Researcher: The target is a putative nucleic acid-binding protein with a PIN domain, from Archaeoglobaceae, and the binder is a nanobody.

Target sequence: MSRVLIDSSLLIEYFKGNPKAVEIFENLKTSPVALLINPIVFSEVSYLFLRYSTKKSRFDFTPEVVKSSKIETLFVLLNSFGILDLTKEIVILAENIMVKYGLLPNDALILATCKFYGIKYLISLDGDFKEPCVKEGIELIESAEKLKLIE

Starting nanobody: EVQLLESGGGLVQAGDSLRLSCAASGRTFSINVMGWFRQAPGKEREFVAAINLFGGTAYYADSVKGRFTISRDNAKNTVYLQMNSLKPEDTAIYYCAARDVLPAGKVRSRGGYNYWGQGTQVTVSS

Co-folded model of the target and the binder:
Amino acid sequence: MSRVLIDSSLLIEYFKGNPKAVEIFENLKTSPVALLINPIVFSEVSYLFLRYSTKKSRFDFTPEVVKSSKIETLFVLLNSFGILDLTKEIVILAENIMVKYGLLPNDALILATCKFYGIKYLISLDGDFKEPCVKEGIELIESAEKLKLIE
Amino acid sequence: EVQLLESGGGLVQAGDSLRLSCAASGRTFSINVMGWFRQAPGKEREFVAAINLFGGTAYYADSVKGRFTISRDNAKNTVYLQMNSLKPEDTAIYYCAARDVLPAGKVRSRGGYNYWGQGTQVTVSS
């Protein structure tokens, strides 16, 4: 079973109802693939969910706002994925990725996770991954049509 | 488990307006889309409208675009279908539906929905 890492950009756009993200995710359910995230994706998508569901900024995130945000809806989805651990080796890989491609830290940690675990497929709507994925031999899946590339 | 309760159906004349409501209860945190299907006598259940509860994206069947508006009140776990300029061909049982965050199918397809209400009758006389 092929393993794919899912970036926060796909997940948040899915919740927003973006037709492109919805199409990708609906086709993933019929594909024989293991769907994975890491703690960086969890953190990013949780923050974005809070922002969009509450229409507040981080300065307004009181415990009461978080508790009322209905974030459990996001956790229902995330708990359907496997979660890959971050390691010190992944941090070292991310440092090199940042120097080499100029990726921001969270994106570098996501790509480094793919490299460390030997995951060949990253699903993301973030164009910043295009060149780094090509150079690192990782297939960036940004459309439902590209799901055919998963072996 | 999610339960859906429709209200607001009734008998109206062509050209009138009607507003349907659907309240969700139970594990409502598990759903991210709610919508409406309808079934006229002798016909298959067809998609009418749906709304993404998180982002508010609305979907409409071509036959109702411009006349029907779907909206949500997340605090009440309720969606509304405002039906304007009603026609006799809108006569049907209207079913509320909800789908899990884990997608089962397409948003416009009955197979994409996990939970169903019992339906409310809308009758439009000429």
């Amino acid at each position: 079973m092929s393993r794919v890492l899912i970036d926060s950009s796909l997940l948040i756009e899915y919740f927003k109802g973006n037709p492109k993200a919805v199409e990708i995710f609906e086709n993933l359910k019929t594909s024989p693939v293991a769907l994975l995230i890491n703690p960086i994706v969890f953190s990013e998508v949780s923050y974005l969910f809070l922002r969009y569901s509450t229409k507040k900024s981080r300065f307004d995130f009181t415990p009461e706002v978080v508790k009322s945000s209905k974030i459990e809806t996001l956790f229902v989805l995330l708990n359907s994925f496997g979660i890959l651990d971050l390691t010190k080796e992944i941090v070292i890989l991310a440092e090199n990725i940042m120097v080499k491609y100029g990726l921001l830290p969270n994106d570098a940690l996501i790509l480094a996770t793919c490299k460390f675990y030997g995951i060949k497929y990253l699903i993301s709507l973030d164009g910043d991954f295009k060149e780094p994925c090509v150079k690192e031999g990782i297939e960036l899946i940004e459309s439902a049509e590209k799901l055919k590339l998963i072996e | 488990e999610v339960q859906l309760l429709e209200s607001g159906g009734g008998l109206v004349q062509a050209g009138d307006s009607l507003r349907l409501s659907c309240a969700a209860s139970g594990r409502t945190f598990s759903i991210n889309v709610m919508g409406w299907f309808r079934q006229a006598p002798g016909k298959e259940r067809e998609f009418v409208a749906a709304i993404n509860l998180f982002g508010g994206t609305a979907y409409y069947a071509d036959s109702v675009k411009g006349r029907f508006t779907i909206s949500r009140d997340n605090a009440k776990n309720t969606v509304y279908l405002q039906m304007n300029s009603l026609k006799p061909e809108d006569t049907a049982i209207y079913y509320c539906a909800a789908r899990d965050v884990l997608p089962a199918g397409k948003v416009r397809s009955r197979g994409g929905y996990n939970y169903w209400g019992q339906g409310t009758q809308v009758t439009v006389s000429s």

What is the site like?

Modeller: It is mostly helical, with aromatic and aliphatic side chains among charged ones, plus a few loop residues. Numbering is sequential along each chain, not by an antibody scheme. The structures are computed, so read every effect on binding as a prediction.

Researcher: What does G105T do in CDR3?

Modeller: The candidate ranks worse. Gly105 only grazes the target's Glu26, and with threonine there is no reliable pose. The loop may need glycine's small size or backbone freedom.

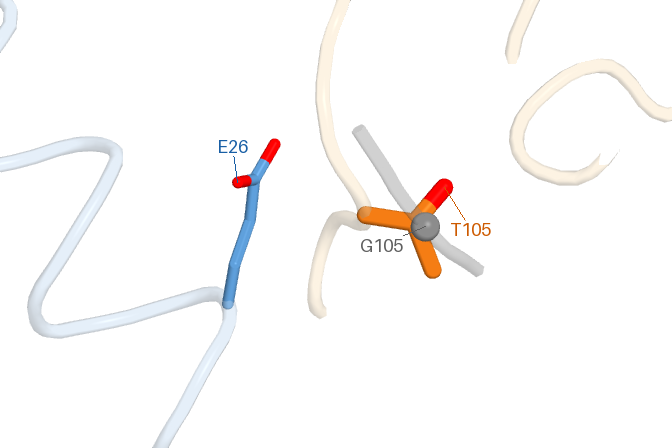
G105T overlaid on the earlier pose near target Glu26, with the old residue gray, the new one orange and the target blue. In every panel, a dashed line is a polar contact in that particular model; the discussion ignores those that don't recur across predictions.

Researcher: And F29Y, in CDR1?

Modeller: The predicted effect is neutral, so it is not kept. Either ring rests against the target's Glu72 and Val76, with a backbone hydrogen bond to Thr73. The added hydroxyl finds no evident partner.

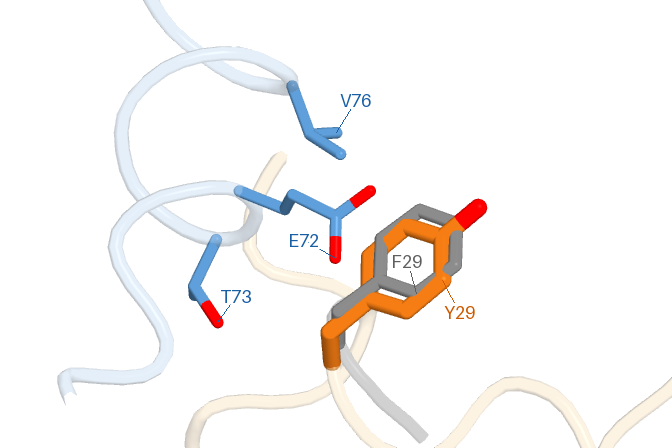
F29Y beside target Glu72, Thr73 and Val76.

Researcher: What about F54L, in CDR2?

Modeller: It is predicted to bind more tightly and becomes the working design. Phe54 contacts the target's Ile12, Phe15, Lys16, Phe49, Tyr52 and Ser53. Leucine gives up Ile12 and Lys16, and the binder's Asn52 loses its hydrogen bond to the Phe15 backbone. Those losses don't explain a gain, but leucine may fit this aromatic pocket more comfortably.

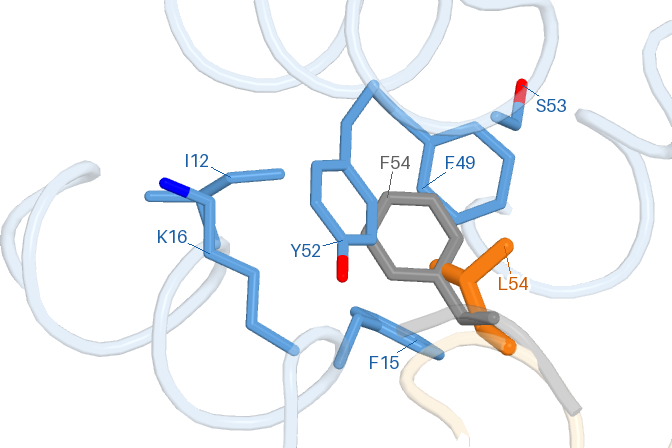
F54L among target Ile12, Phe15, Lys16, Phe49, Tyr52 and Ser53.

Researcher: How does L102S fare in CDR3?

Modeller: It is expected to hurt badly. Leu102 lies against the target's Phe25 and Leu77, while serine yields no dependable pose. It is probably too short and polar to cover that patch.

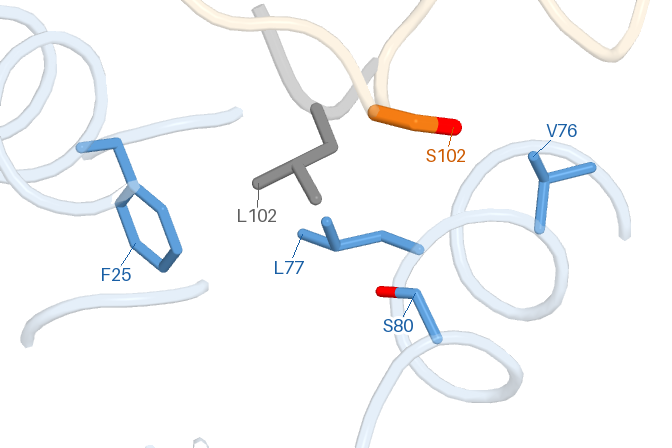
L102S near target Phe25, Val76, Leu77 and Ser80.

Researcher: And L54I?

Modeller: It ranks about level, and leucine stays. Isoleucine keeps the target's Phe15, Phe49 and Tyr52 but loses Ser53, and framework Asn74 loses its backbone hydrogen bond to target Lys70. The pocket seems to accept either branching pattern.

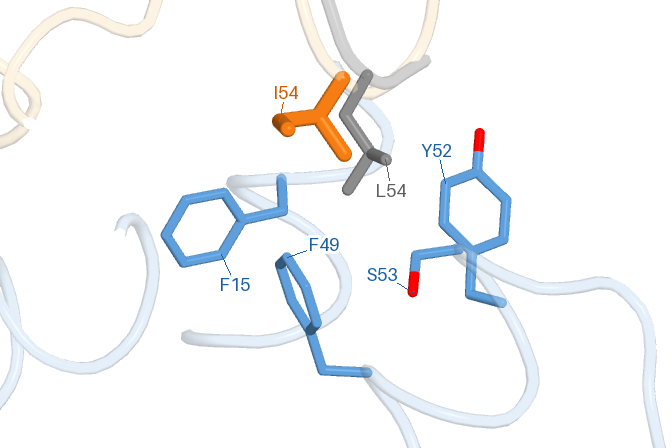
L54I among target Phe15, Phe49, Tyr52 and Ser53.

Researcher: What happens with S30M/D100E?

Modeller: The predicted effect is strongly negative. Ser30 in CDR1 sits against the target's Val76, and Asp100 in CDR3 brushes Tyr14. With both lengthened, the pose becomes uncertain. Crowding is plausible, but either substitution could be responsible.

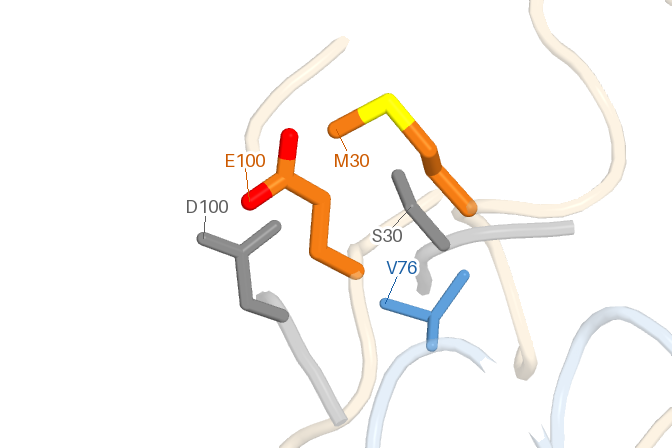
S30M/D100E, with target Val76 drawn.

Researcher: And F29Y/N52F?

Modeller: This candidate ranks better, and both substitutions carry forward. Tyr29 keeps the phenylalanine's contacts. In CDR2, Asn52 lies against the target's Gly17, whereas Phe52 also reaches Lys16 and Val22. Framework Asn77 gains a hydrogen bond to target Lys70. Since F29Y alone is neutral in the starting design, the new ring's broader packing is the likelier cause.

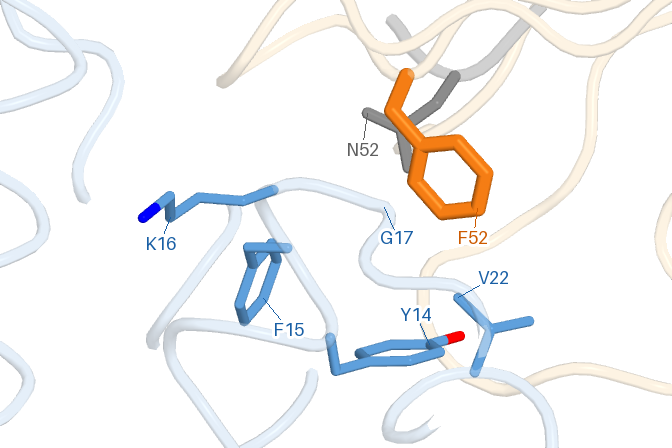
N52F beside target Tyr14, Phe15, Lys16, Gly17 and Val22.

Researcher: What about F52R/L102V?

Modeller: It is predicted to bind far more weakly. The binder's Phe52 covers target Lys16, Gly17 and Val22, and Leu102 meets Leu77 and Ser80, but the candidate has no trustworthy pose. Arginine may be repelled by Lys16, or valine may fall short; the effects can't be separated.

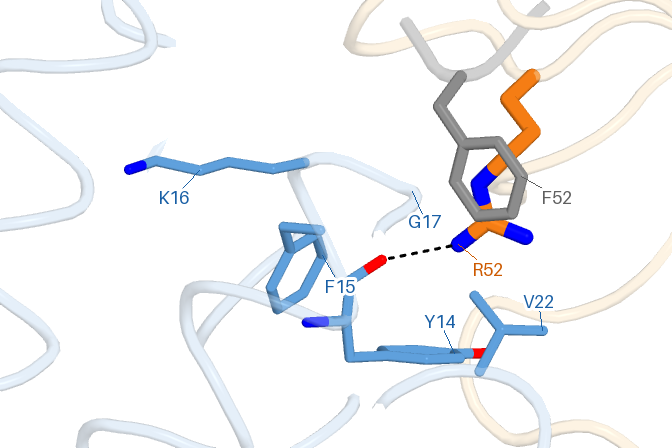
F52R beside target Tyr14, Phe15, Lys16, Gly17 and Val22.

Researcher: How does V101M do in CDR3?

Modeller: It is expected to hurt. Both residues make a backbone hydrogen bond to the target's Tyr14 and touch Phe15 and Val76, but methionine trades Leu77 for Thr73. Compact valine probably fits this hydrophobic spot more snugly.

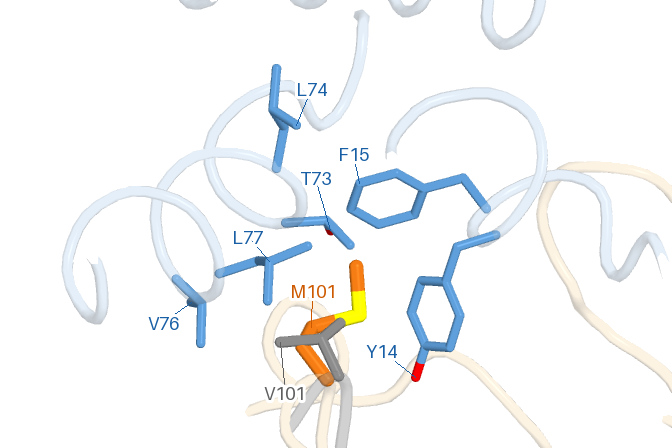
V101M among target Tyr14, Phe15, Thr73, Val76 and Leu77.

Researcher: And V33T, in CDR1?

Modeller: The predicted effect is positive, so Thr33 joins the working design. Neither residue holds a steady contact with the target, but neighbouring Asn32 gains a hydrogen bond to the backbone of target Phe15. The benefit may come indirectly, through the loop's shape.

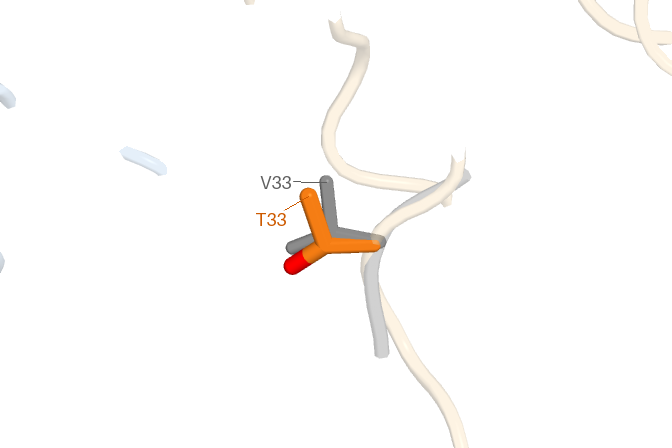
V33T, with no target residue close enough to draw.

Researcher: What does Y59D do in CDR2?

Modeller: It ranks worse. Tyr59 hydrogen-bonds to the backbone of the target's Gly17 and leans on Pro19. Aspartate keeps neither contact, presumably lacking the reach and the flat ring.

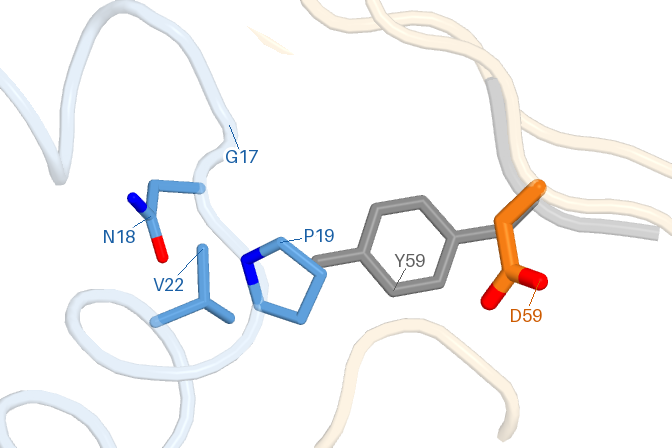
Y59D near target Gly17, Asn18, Pro19 and Val22.

Researcher: And G55I/L102E?

Modeller: The pair is expected to help, and both are kept. In CDR2, Gly55 only skims the target's Phe15 and Lys16, while isoleucine settles against Lys16 and Tyr52. Glu102 exchanges leucine's contacts with Leu77 and Ser80 for packing on target Lys29 and a hydrogen bond to Ser80. Added nonpolar surface and an acid near a lysine could each contribute, but neither is isolated.

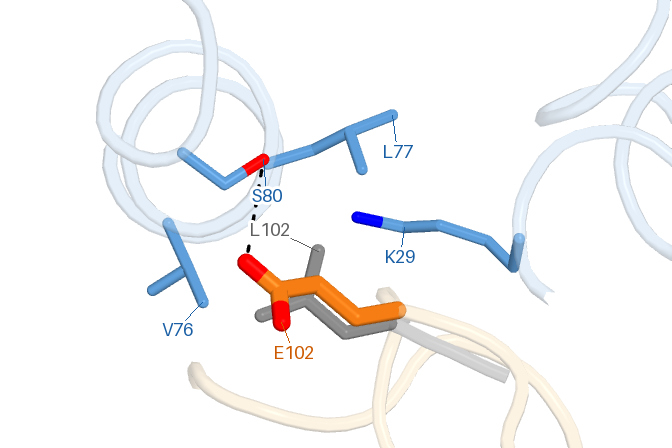
L102E near target Lys29, Val76, Leu77 and Ser80.

Researcher: What about L54P/E102L?

Modeller: This ranks far worse. Leu54 touches the target's Phe15, Lys16, Phe49, Tyr52 and Ser53; proline retains only Phe49. Leu102 returns to Phe25 and Leu77, giving up Lys29 and Ser80. The binder's Ile55 gains Phe15 and Val101 gains Thr73, but Asn32 loses its hydrogen bond, Thr57 slips off Gly17 and Tyr59 off Pro19. Leu102 works in earlier designs, so I suspect proline distorts CDR2, though the reversal may also cost something.

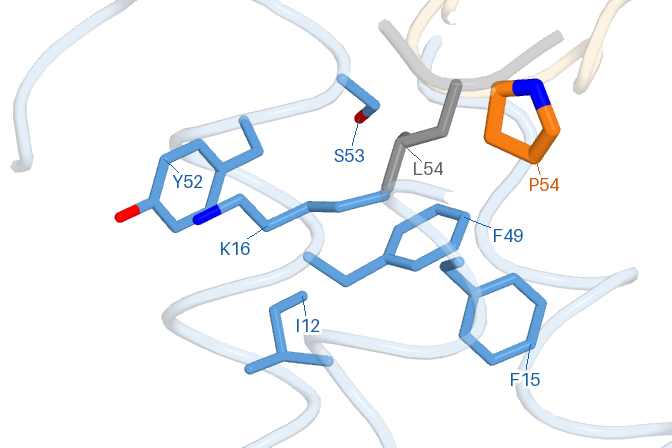
L54P among target Ile12, Phe15, Lys16, Phe49, Tyr52 and Ser53.

Researcher: How does R99H/V107S fare in CDR3?

Modeller: It is expected to hurt severely, and no convincing pose emerges. Both original residues hold the target's Glu26, Arg99 by a salt bridge and Val107 by a backbone hydrogen bond. Shorter, mostly neutral histidine would struggle to keep that bridge, but serine could also unsettle the loop.

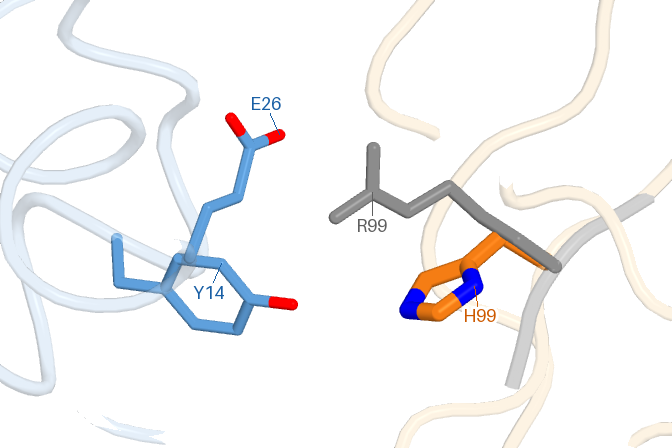
R99H overlaid on the earlier pose near target Tyr14 and Glu26.

Researcher: And E102R?

Modeller: Binding is predicted to be much weaker. Glu102 lies against the target's Lys29 and hydrogen-bonds to Ser80; arginine leaves the pose unresolved. Since both leucine and glutamate work here, the trouble is probably extra length or a positive charge beside the lysine.

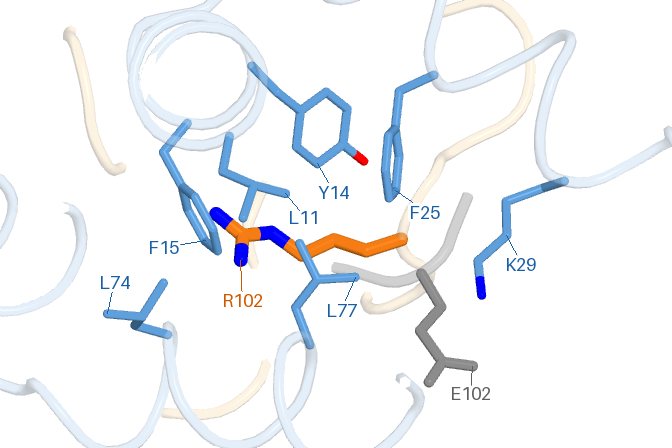
E102R overlaid on the earlier pose near target Tyr14, Phe25, Lys29 and Leu77.

Researcher: What about P103G, also in CDR3?

Modeller: The predicted effect is sharply negative. Pro103 nestles against the target's Tyr14, Phe25, Glu26 and Lys29, and glycine gives no credible pose. Removing the ring likely costs both packing and loop rigidity.

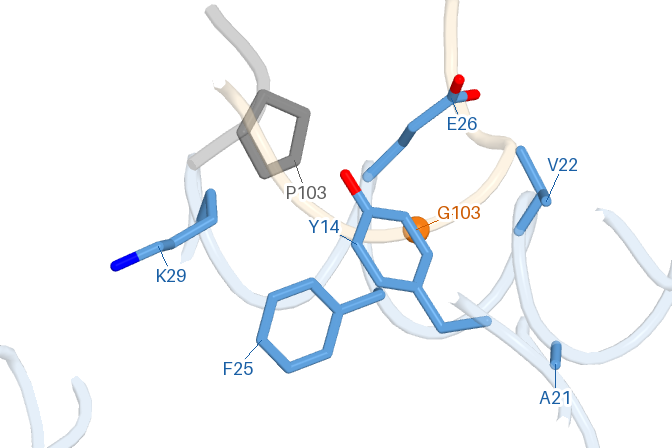
P103G near target Tyr14, Phe25, Glu26 and Lys29.

Researcher: Which design is best overall?

Modeller: The one carrying F29Y/V33T/N52F/F54L/G55I/L102E. It ranks far better than the start, and its modelled interface is confident.

Final nanobody: EVQLLESGGGLVQAGDSLRLSCAASGRTYSINTMGWFRQAPGKEREFVAAIFLLIGTAYYADSVKGRFTISRDNAKNTVYLQMNSLKPEDTAIYYCAARDVEPAGKVRSRGGYNYWGQGTQVTVSS

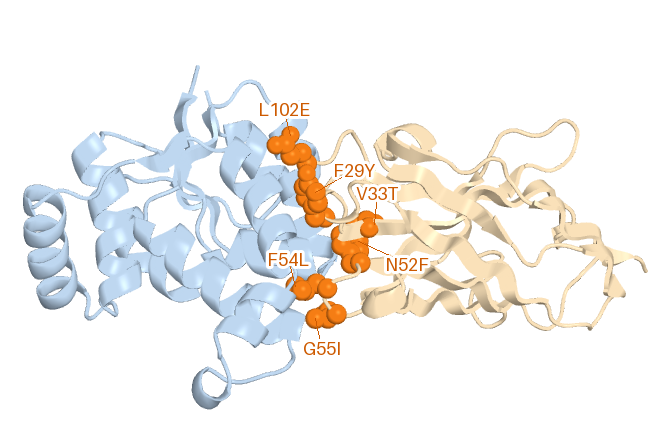
The final complex, with the target pale blue, the binder pale orange and the substituted side chains as orange spheres.

Researcher: So what does this target want from a binder?

Modeller: In CDR2, the predictions favor leucine or isoleucine at 54 for the target's aromatic pocket, phenylalanine at 52 over target Lys16 to Val22, and tyrosine at 59 reaching Gly17 and Pro19. In CDR1, either phenylalanine or tyrosine serves at 29, and Thr33 appears to help Asn32 meet the target backbone.

In CDR3, they favor compact Val101 and rigid Pro103 against the target's hydrophobic residues, with Arg99 and the Val107 backbone holding Glu26. Glu102, beside target Lys29 and Ser80, is favored together with Ile55.

They argue against serine or arginine at 102, methionine at 101, glycine at 103, threonine at 105 and aspartate at 59. Proline at 54, arginine at 52, valine at 102, histidine at 99, serine at 107 and longer side chains at 30 and 100 are also suspect, though each appears only in a paired substitution.